Mutational analysis of a nanobody designed against an ABM domain-containing protein

An arginine on a β-strand was the most distinctive residue of the site, offering a positive charge, hydrogen-bond donors and a long aliphatic stem beside a helix and a short loop. The target was an ABM domain-containing protein from the PVC group of bacteria, and the binder was a nanobody (VHH). All structures and effects described here were computed, and none was measured.

Target sequence: MIEIKTIAEFRVKGDQTEAFRSMLAGALVETRSFEGYKGVDIFEDQEKSVFYELSNWGSHSDYDRYLAWRTEQGIGDLLGPMLGGGFPEGFGVRKFEKADI

Starting nanobody sequence: QVQLVESGGGLVQPGGSLRLSCAASGFTIFSNLVGWFRQDPGKEREFVAALLNLLRHTAYADSVKGRFTISRDNAKNTLYLQMNNPKPEDTAVYYCARSSYLGAKLREEDIDYWGQGTQVTVSS

In silico complex, binder last:
């Protein structure tokens, strides 16, 4: 299995950034306990109201299982009001395999 | 290695139906943003439909809404486009595509793998 990094972006409505921070902090408690989780760092572009979640996972399937679980728990309904364009329009993610250098 | 192989193209009558298939290998349809583009001779490729099954998301071009349905079979790792009530303007080469970006829109600039295409001709 190849370890991966994901870069997720959330385009948050300007008046929803504090609510989003609170929600994300709570959600990360569960994320840190999920099988295959290896780490997370959160970055914010305050001018554009965009949050970047950089996370490490043990494999593609570990991350895909995590994201499927979030979808089943209703993350789209939770995020929709907070994101510009709603969900999934205000969300996107790229996955990268660790290069062996 | 990643491959996308389309099949099911051909001649269809207006008002009939046709189903296109795209067999995928080297990745799973379920966890990727995939979909269909089409191209008329002498025109740019245009978006038709997208599926991001992991997030339960589909999208369609306005010109095909209500007539075409994107779907998949996870056991066969195959993407489908059901074309109901086709019109002469749907005549094109149809391409299956996978995006390198998982988001709401299937943009041509994000496509990292294309199929070879399958011709659909709607008789006039």
């Amino acid at each position: 299995m190849i370890e991966i990094k994901t870069i997720a972006e959330f385009r948050v409505k300007g008046d929803q950034t504090e609510a989003f921070r609170s929600m994300l902090a709570g959600a990360l408690v569960e994320t840190r306990s999920f099988e295959g989780y290896k780490g997370v760092d959160i970055f914010e572009d305050q001018e554009k109201s965009v949050f970047y979640e950089l996370s490490n996972w043990g494999s593609h399937s570990d991350y895909d299982r995590y994201l499927a679980w979030r979808t089943e728990q209703g993350i789209g309904d939770l995020l929709g009001p907070m994101l510009g364009g709603g969900f999934p329009e205000g969300f996107g993610v790229r996955k990268f395999e660790k290069a062996d250098i | 290695q990643v491959q996308l192989v389309e099949s099911g193209g051909g001649l269809v009558q207006p008002g009939g139906s046709l189903r296109l298939s795209c067999a995928a290998s080297g990745f799973t349809i379920f966890s990727n943003l995939v979909g269909w583009f089409r191209q008329d001779p002498g025109k740019e490729r245009e978006f038709v439909a997208a599926l991001l099954n992991l997030l339960r998301h589909t999208a369609y071009a306005d010109s095909v809404k209500g007539r075409f349905t994107i779907s998949r079979d996870n056991a066969k790792n195959t993407l489908y486009l059901q074309m109901n009530n086709p019109k002469p303007e749907d005549t094109a080469v149809y391409y299956c595509a996978r995006s390198s970006y998982l988001g709401a829109k299937l943009r041509e600039e994000d496509i990292d793998y294309w199929g070879q295409g399958t011709q659909v001709t709607v008789s006039s």

Residues were numbered sequentially along each chain, without an antibody numbering scheme. In the starting model, nanobody CDR1 and CDR2 met the target helix bearing Asp64, Leu67, Ala68 and Thr71, and CDR2 also reached Phe87, Pro88 and Phe91. CDR3 lay along the target strand containing Gly92, Val93 and the arginine, Arg94, which formed a salt bridge with nanobody Asp110. All mutations were in the nanobody, and each variant was compared with the parent sequence, meaning the best design up to that point.

Arg56Gly/Tyr101Phe was predicted to destabilize the complex. In CDR2, Arg56 had rested against target Thr71, whereas glycine made no lasting contact, and neighboring Leu55 lost its contact with target Leu67. In CDR3, Phe101 covered target Gly92, Val93 and Arg94 as the tyrosine had. The visible losses thus lay in CDR2, although a cost from removing the tyrosine hydroxyl could not be excluded.

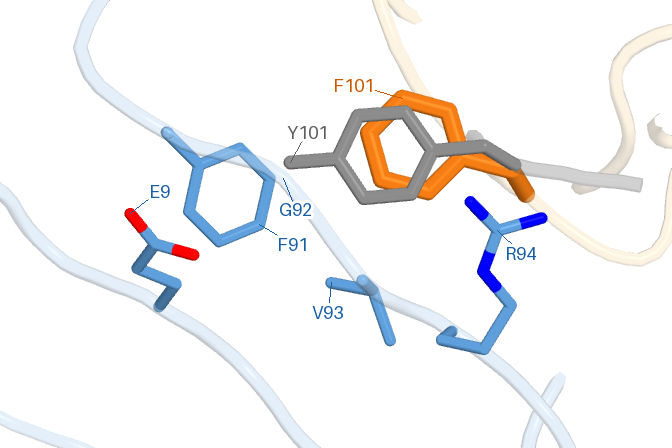
Tyr101Phe near target Phe91, Gly92, Val93 and Arg94, with the old side chain in gray, the new one in orange and target residues in blue. In every panel, a dashed line is a polar contact in that particular model; some don't hold up in repeat predictions, and the text doesn't count them.

Predicted affinity increased with Asn53Val/Ser100Thr. Position 53 in CDR2 had no persistent target contact as either residue. In CDR3, Thr100 retained the serine's hydrogen bond to target Arg94, while Leu54 ceased to pack against target Leu67. These contacts did not explain the gain, though β-branched residues may have steadied the loops. Both mutations were carried into the parent sequence.

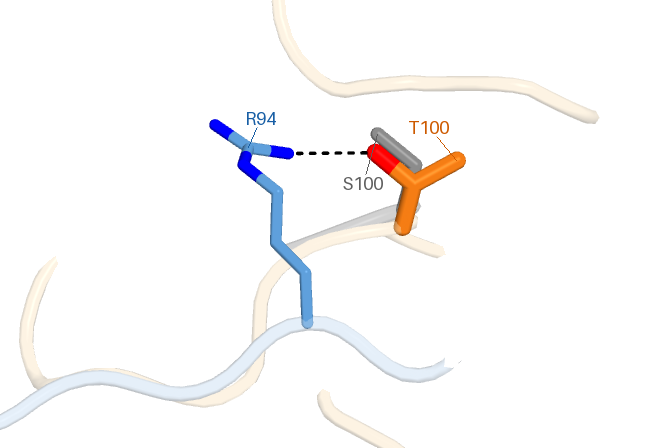
Ser100Thr beside target Arg94.

Leu55Tyr/Tyr101Leu was predicted to destabilize the complex strongly, and no reliable binding pose emerged. Leu55 had occupied a hydrophobic patch formed by target Leu67, Phe87 and Phe91, and Tyr101 had covered the target strand. Tyrosine would add length and a polar hydroxyl at the first site, and leucine would remove a flat ring from the second. Either change could have been responsible.

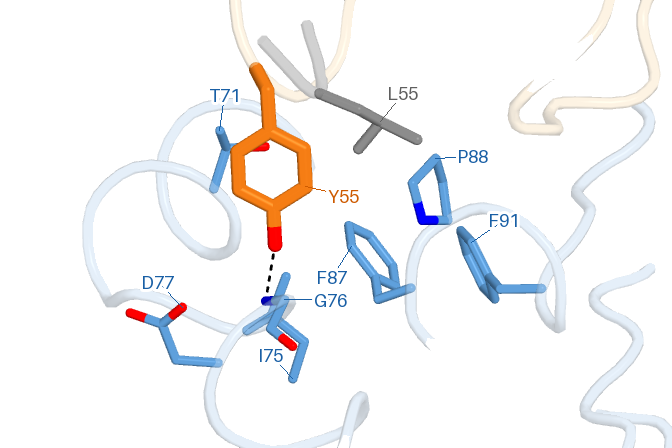
Leu55Tyr among target residues including Thr71, Phe87, Pro88 and Phe91.

For Arg56Gln/Leu102Thr, predicted affinity decreased sharply, and the nanobody could not be placed with confidence. In the parent sequence, Arg56 packed on target Thr71 and formed a salt bridge with Glu72, which neutral glutamine could not reproduce. Leu102 in CDR3 paired its backbone with that of target Val93 and packed against the same residue. The smaller, more polar threonine might have shielded this hydrogen bond less well.

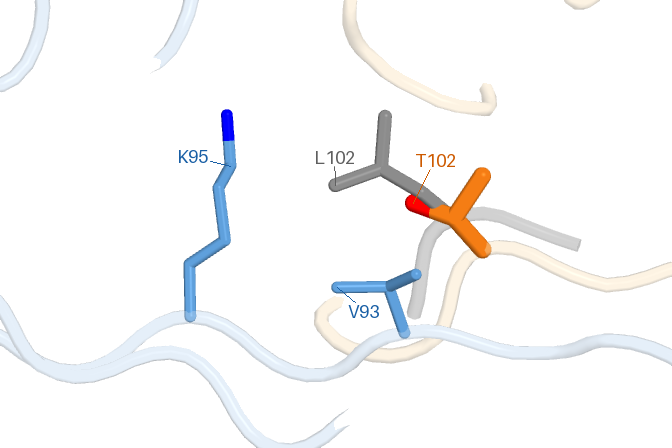
Leu102Thr near target Val93 and Lys95.

The single mutation Gly103Leu was predicted to destabilize the complex severely, leaving no dependable pose. This CDR3 glycine had only grazed target Phe91 and Gly92. Its sensitivity suggested either that there was no room for a large side chain or that the loop needed a backbone conformation most accessible to glycine.

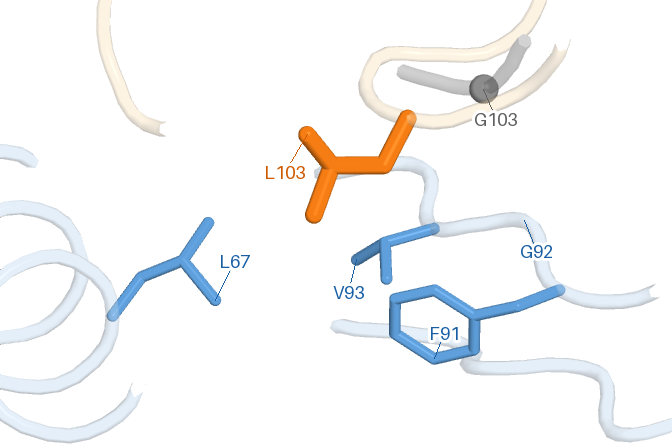
Gly103Leu near target Leu67, Phe91, Gly92 and Val93.

Thr100Met produced a large decrease in predicted affinity. The threonine's hydrogen bond to target Arg94 was replaced by glancing contacts with Val93, Arg94 and Lys95, and renewed packing of Leu54 on target Leu67 did not compensate. Because this mutation was made alone, it indicated that a short hydroxyl-bearing residue suited the position better than a long nonpolar one.

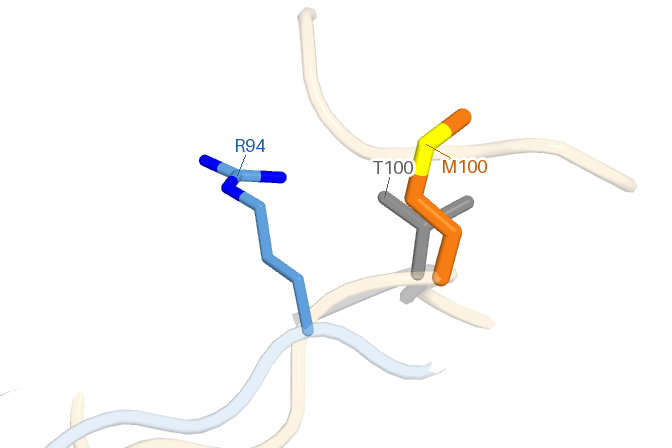
Thr100Met beside target Arg94.

With Leu54Met/Thr100Ser, the complex was predicted to be much less stable. Leu54 in CDR2 had packed on target Asp64 and Ala68 and made a backbone hydrogen bond to Thr71. Met54 packed on Leu67 and Ala68 but lacked that bond, and Arg56 also lost its packing on Thr71, suggesting that CDR2 had shifted along the helix. Ser100 still hydrogen-bonded to target Arg94, but this reversion undid part of the earlier gain's pair of mutations and may have shared the blame.

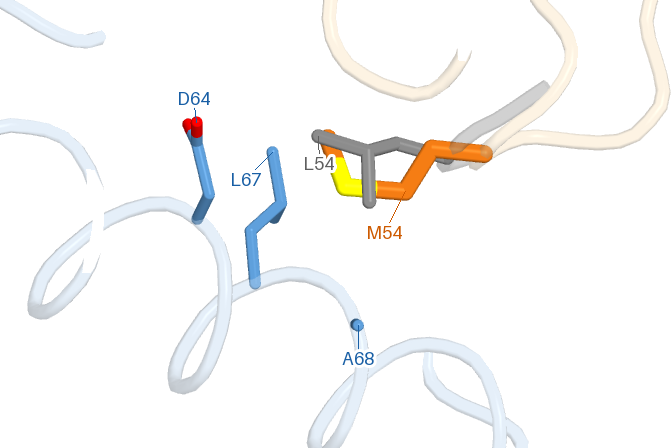
Leu54Met against target Asp64, Leu67 and Ala68.

Thr100Tyr/Tyr101Leu greatly decreased predicted affinity, and the modelled pose was unreliable. The variant put a bulky ring where threonine had hydrogen-bonded to target Arg94 and removed the ring that had lain over Gly92, Val93 and Arg94. An aromatic residue one position earlier was evidently no substitute, although the two effects could not be separated.

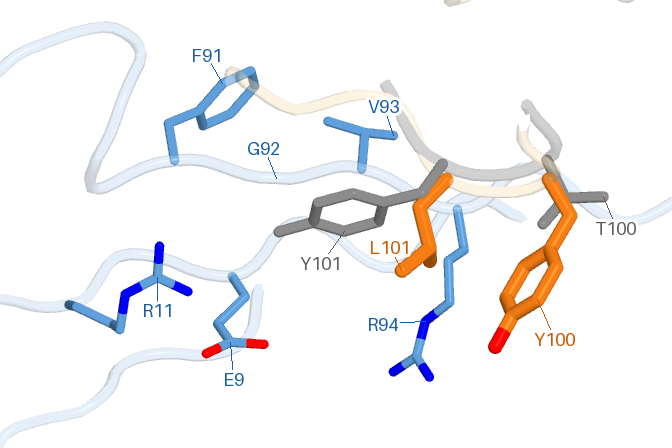
Thr100Tyr/Tyr101Leu near target Glu9, Arg11 and the strand from Phe91 to Arg94.

Arg56Gln/Leu102Ile was predicted to destabilize the complex. Gln56 lost the salt bridge with target Glu72 and only brushed Thr71. Ile102 preserved the backbone pairing and packing with target Val93 and also reached Lys95. Elsewhere, Tyr101 lost its packing on Val93 and Leu54 regained target Leu67. The decrease was smaller than for Arg56Gln/Leu102Thr, which differed only at position 102, implying that a hydrophobic side chain was preferred there.

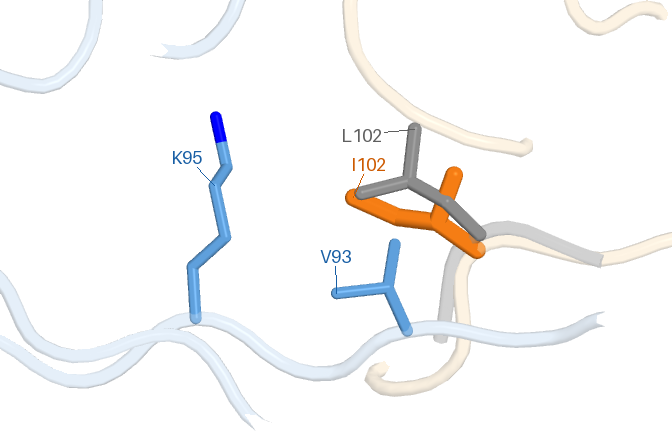
Leu102Ile near target Val93 and Lys95.

Predicted affinity decreased with Arg107Pro. Arg107 in CDR3 had lain close to target Arg94, so removing its charge might have relieved repulsion. However, Pro107 made no sustained target contact, and the hydrogen bond from Thr100 to Arg94 disappeared, even as Leu54 regained target Leu67. Proline restricts the backbone and lacks an amide hydrogen, and it may have distorted CDR3 enough to outweigh any electrostatic benefit.

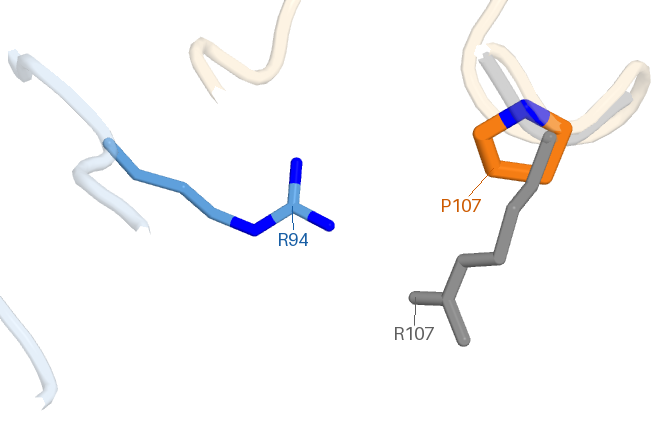
Arg107Pro near target Arg94.

Thr100Val/Tyr101Phe was predicted to destabilize the complex markedly. Valine resembles threonine in shape but has no hydroxyl, and it made only faint contact with target Val93, Arg94 and Lys95, without the hydrogen bond. Phe101 retained the tyrosine's packing, while Leu54 exchanged its contact with target Asp64 for one with Leu67. Together with Thr100Met, this pointed to the hydroxyl at position 100, though the accompanying mutation could also have contributed.

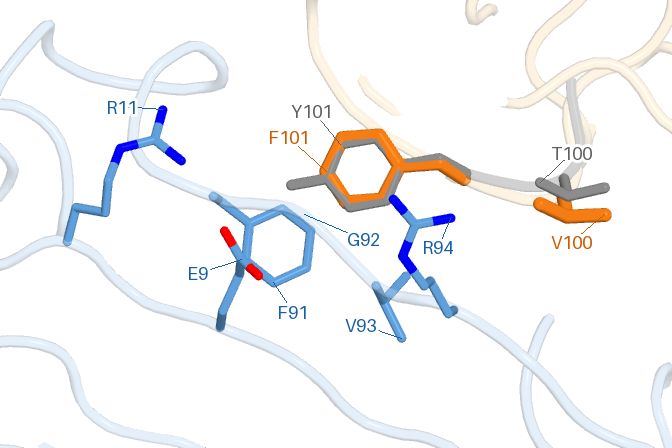
Thr100Val/Tyr101Phe near target Glu9, Arg11 and the strand from Phe91 to Arg94.

A large decrease in predicted affinity followed Leu55Ile/Leu102Ile. Ile55 left target Leu67 and Phe91, packing instead on Thr71, Phe87 and Pro88. Leu54 gained Leu67 but lost its backbone hydrogen bond to Thr71, and Arg56 lost its packing there. Ile102 kept its backbone bond to target Val93, but its side chain packed on Lys95 instead. Both mutations preserved size and hydrophobicity, so branching nearer the backbone probably altered the fit at one or both sites.

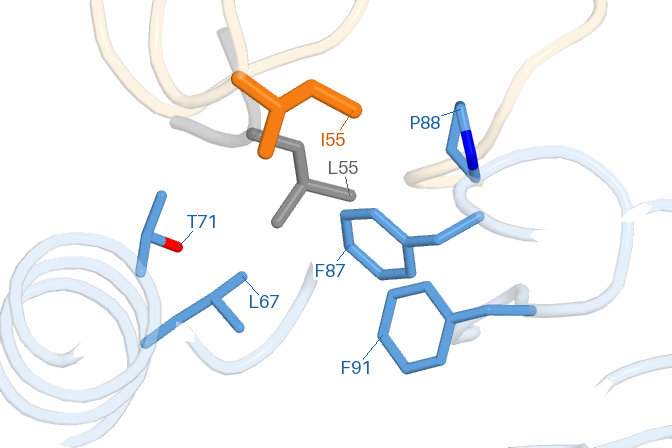
Leu55Ile among target Leu67, Thr71, Phe87, Pro88 and Phe91.

Asn32Tyr was predicted to stabilize the complex. The CDR1 asparagine had made no regular target contact, and the tyrosine came only lightly against target His60. In addition, Ser31 gained a backbone hydrogen bond to target Lys95, and Leu54 packed on Leu67 again. The ring may therefore have helped mainly by seating its neighbors, although the Leu67 contact had also returned in less favorable variants. Tyr32 was retained in the parent sequence.

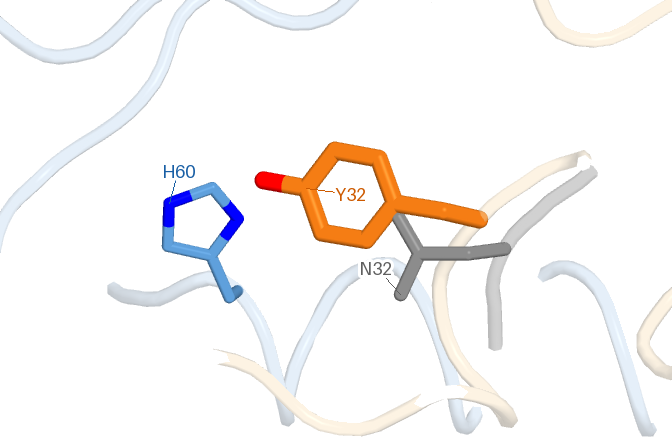
Asn32Tyr beside target His60.

Tyr101Asp caused a steep decrease in predicted affinity, with no trustworthy pose. Aspartate might have complemented the charge of target Arg94, but it could not supply the broad surface that tyrosine had laid over Gly92, Val93 and Arg94. This single mutation suggested that covering the strand mattered more here than adding an opposite charge.

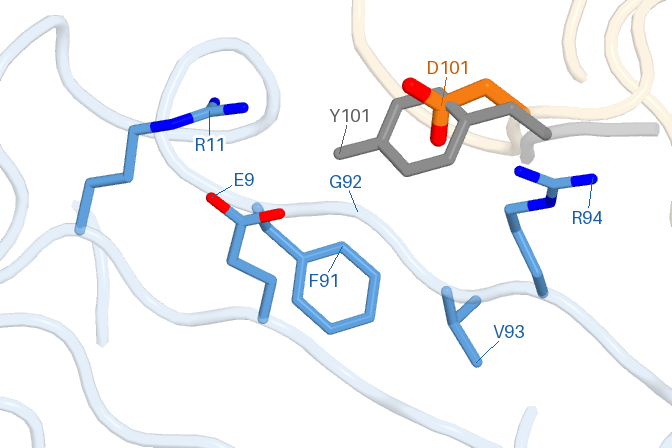
Tyr101Asp near target Glu9, Arg11, Gly92, Val93 and Arg94.

Leu54His/Leu55Phe was predicted to destabilize the complex. His54 added a hydrogen bond to target Asp64 and kept the backbone bond to Thr71, but no longer packed on Ala68. Phe55 occupied the same hydrophobic patch as leucine. Tyr32 gained packing and a hydrogen bond with target His60, and Thr100 gained a backbone bond with Lys95. However, Thr100 lost its bond to Arg94, and Arg56 lost its packing on Thr71. The larger rings may have shifted the nanobody into a pose whose new contacts did not repay those losses.

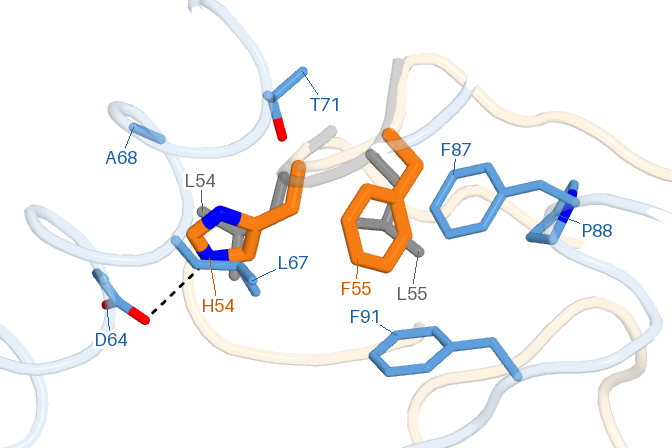
Leu54His/Leu55Phe near target Asp64, Leu67, Ala68, Thr71, Phe87 and Phe91.

For Ser31Thr/Leu55Ile, predicted affinity decreased substantially. Ser31 had linked the target's helix and strand through a hydrogen bond to Asp64 and a backbone bond to Lys95, whereas Thr31 merely packed on Asp64. Ile55 kept target Leu67 and Phe87 but traded Phe91 for Pro88. Both variants containing Ile55 thus lost Phe91, although neither isolated the cost of that change.

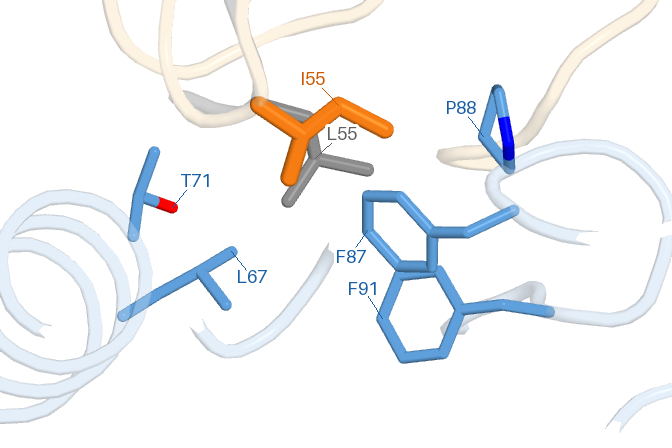
Leu55Ile among target Leu67, Thr71, Phe87, Pro88 and Phe91.

Ala104Ile was predicted to destabilize the complex severely, and no convincing pose was obtained. The CDR3 alanine had fitted against Pro88 and Glu89 in the target loop. As at adjacent position 103, a bulky side chain probably prevented the close approach that a small residue allowed.

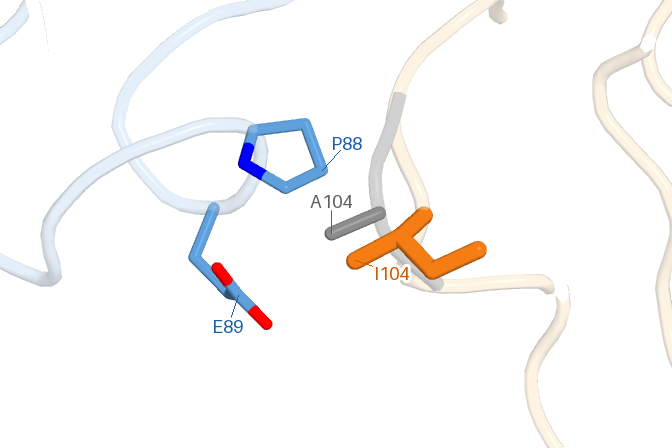
Ala104Ile beside target Pro88 and Glu89.

Phe30Asn/Leu52Ala increased predicted affinity. Phe30 in CDR1 had made marginal contact with target Asp64 and Ala68, and Asn30 made no consistent contact. Position 52 in CDR2 did not engage the target as either residue, and Leu55 lost its packing on target Phe87. These changes did not account for the gain, although removing bulk may have let the loops settle more favorably. Both mutations were kept.

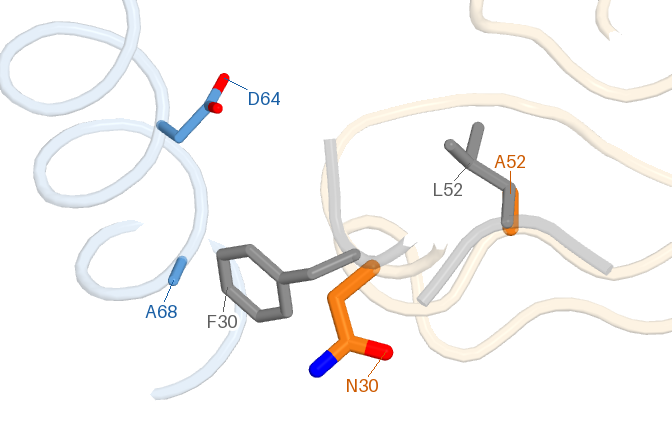
Phe30Asn/Leu52Ala with target Asp64 and Ala68.

The best design overall was therefore Phe30Asn/Asn32Tyr/Leu52Ala/Asn53Val/Ser100Thr, which had a confidently modelled interface and much higher predicted affinity than the starting nanobody. In this model, Tyr101 packed on target Glu9, Gly92 and Arg94 and hydrogen-bonded to Arg11. Arg56 still packed on target Thr71, but without the salt bridge to Glu72.

Final nanobody sequence: QVQLVESGGGLVQPGGSLRLSCAASGFTINSYLVGWFRQDPGKEREFVAALAVLLRHTAYADSVKGRFTISRDNAKNTLYLQMNNPKPEDTAVYYCARSTYLGAKLREEDIDYWGQGTQVTVSS

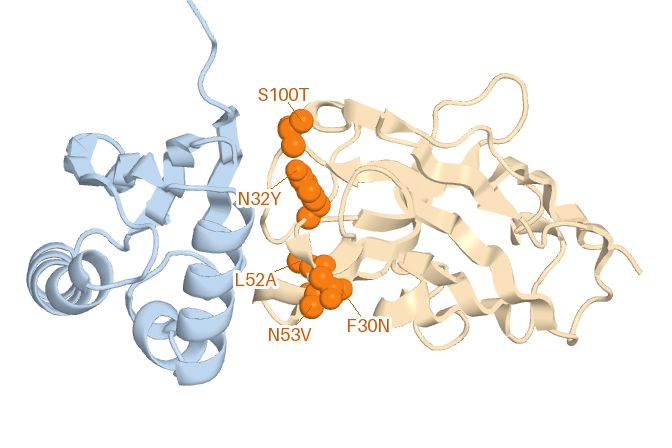
The whole final complex, with the target in pale blue, the nanobody in pale orange and side chains that differ from the start as orange spheres.

Along the target strand, the predictions favored a small hydroxyl-bearing residue at nanobody position 100 to hydrogen-bond with Arg94, tyrosine at 101 to cover the strand, and a hydrophobic residue, preferably leucine, at 102 to pair with Val93. Gly103 and Ala104 were best left small. Asp110 supplied a salt bridge to Arg94 but was never varied. Toward the target helix, the predictions favored Ser31 for bonding to Asp64 and Lys95, Tyr32 near His60, Leu54 against the helix face, Leu55 against Leu67 and Phe91, and Arg56 over Thr71, though the evidence for positions 31 and 54 to 56 came only from paired mutations. They disfavored bulk at 103 or 104, loss of the hydroxyl at 100, loss of the ring at 101, proline at 107 and variants that reshaped the leucines at 54 and 55. The predicted gains came from variants that preserved the central contact chemistry while changing residues at its margins.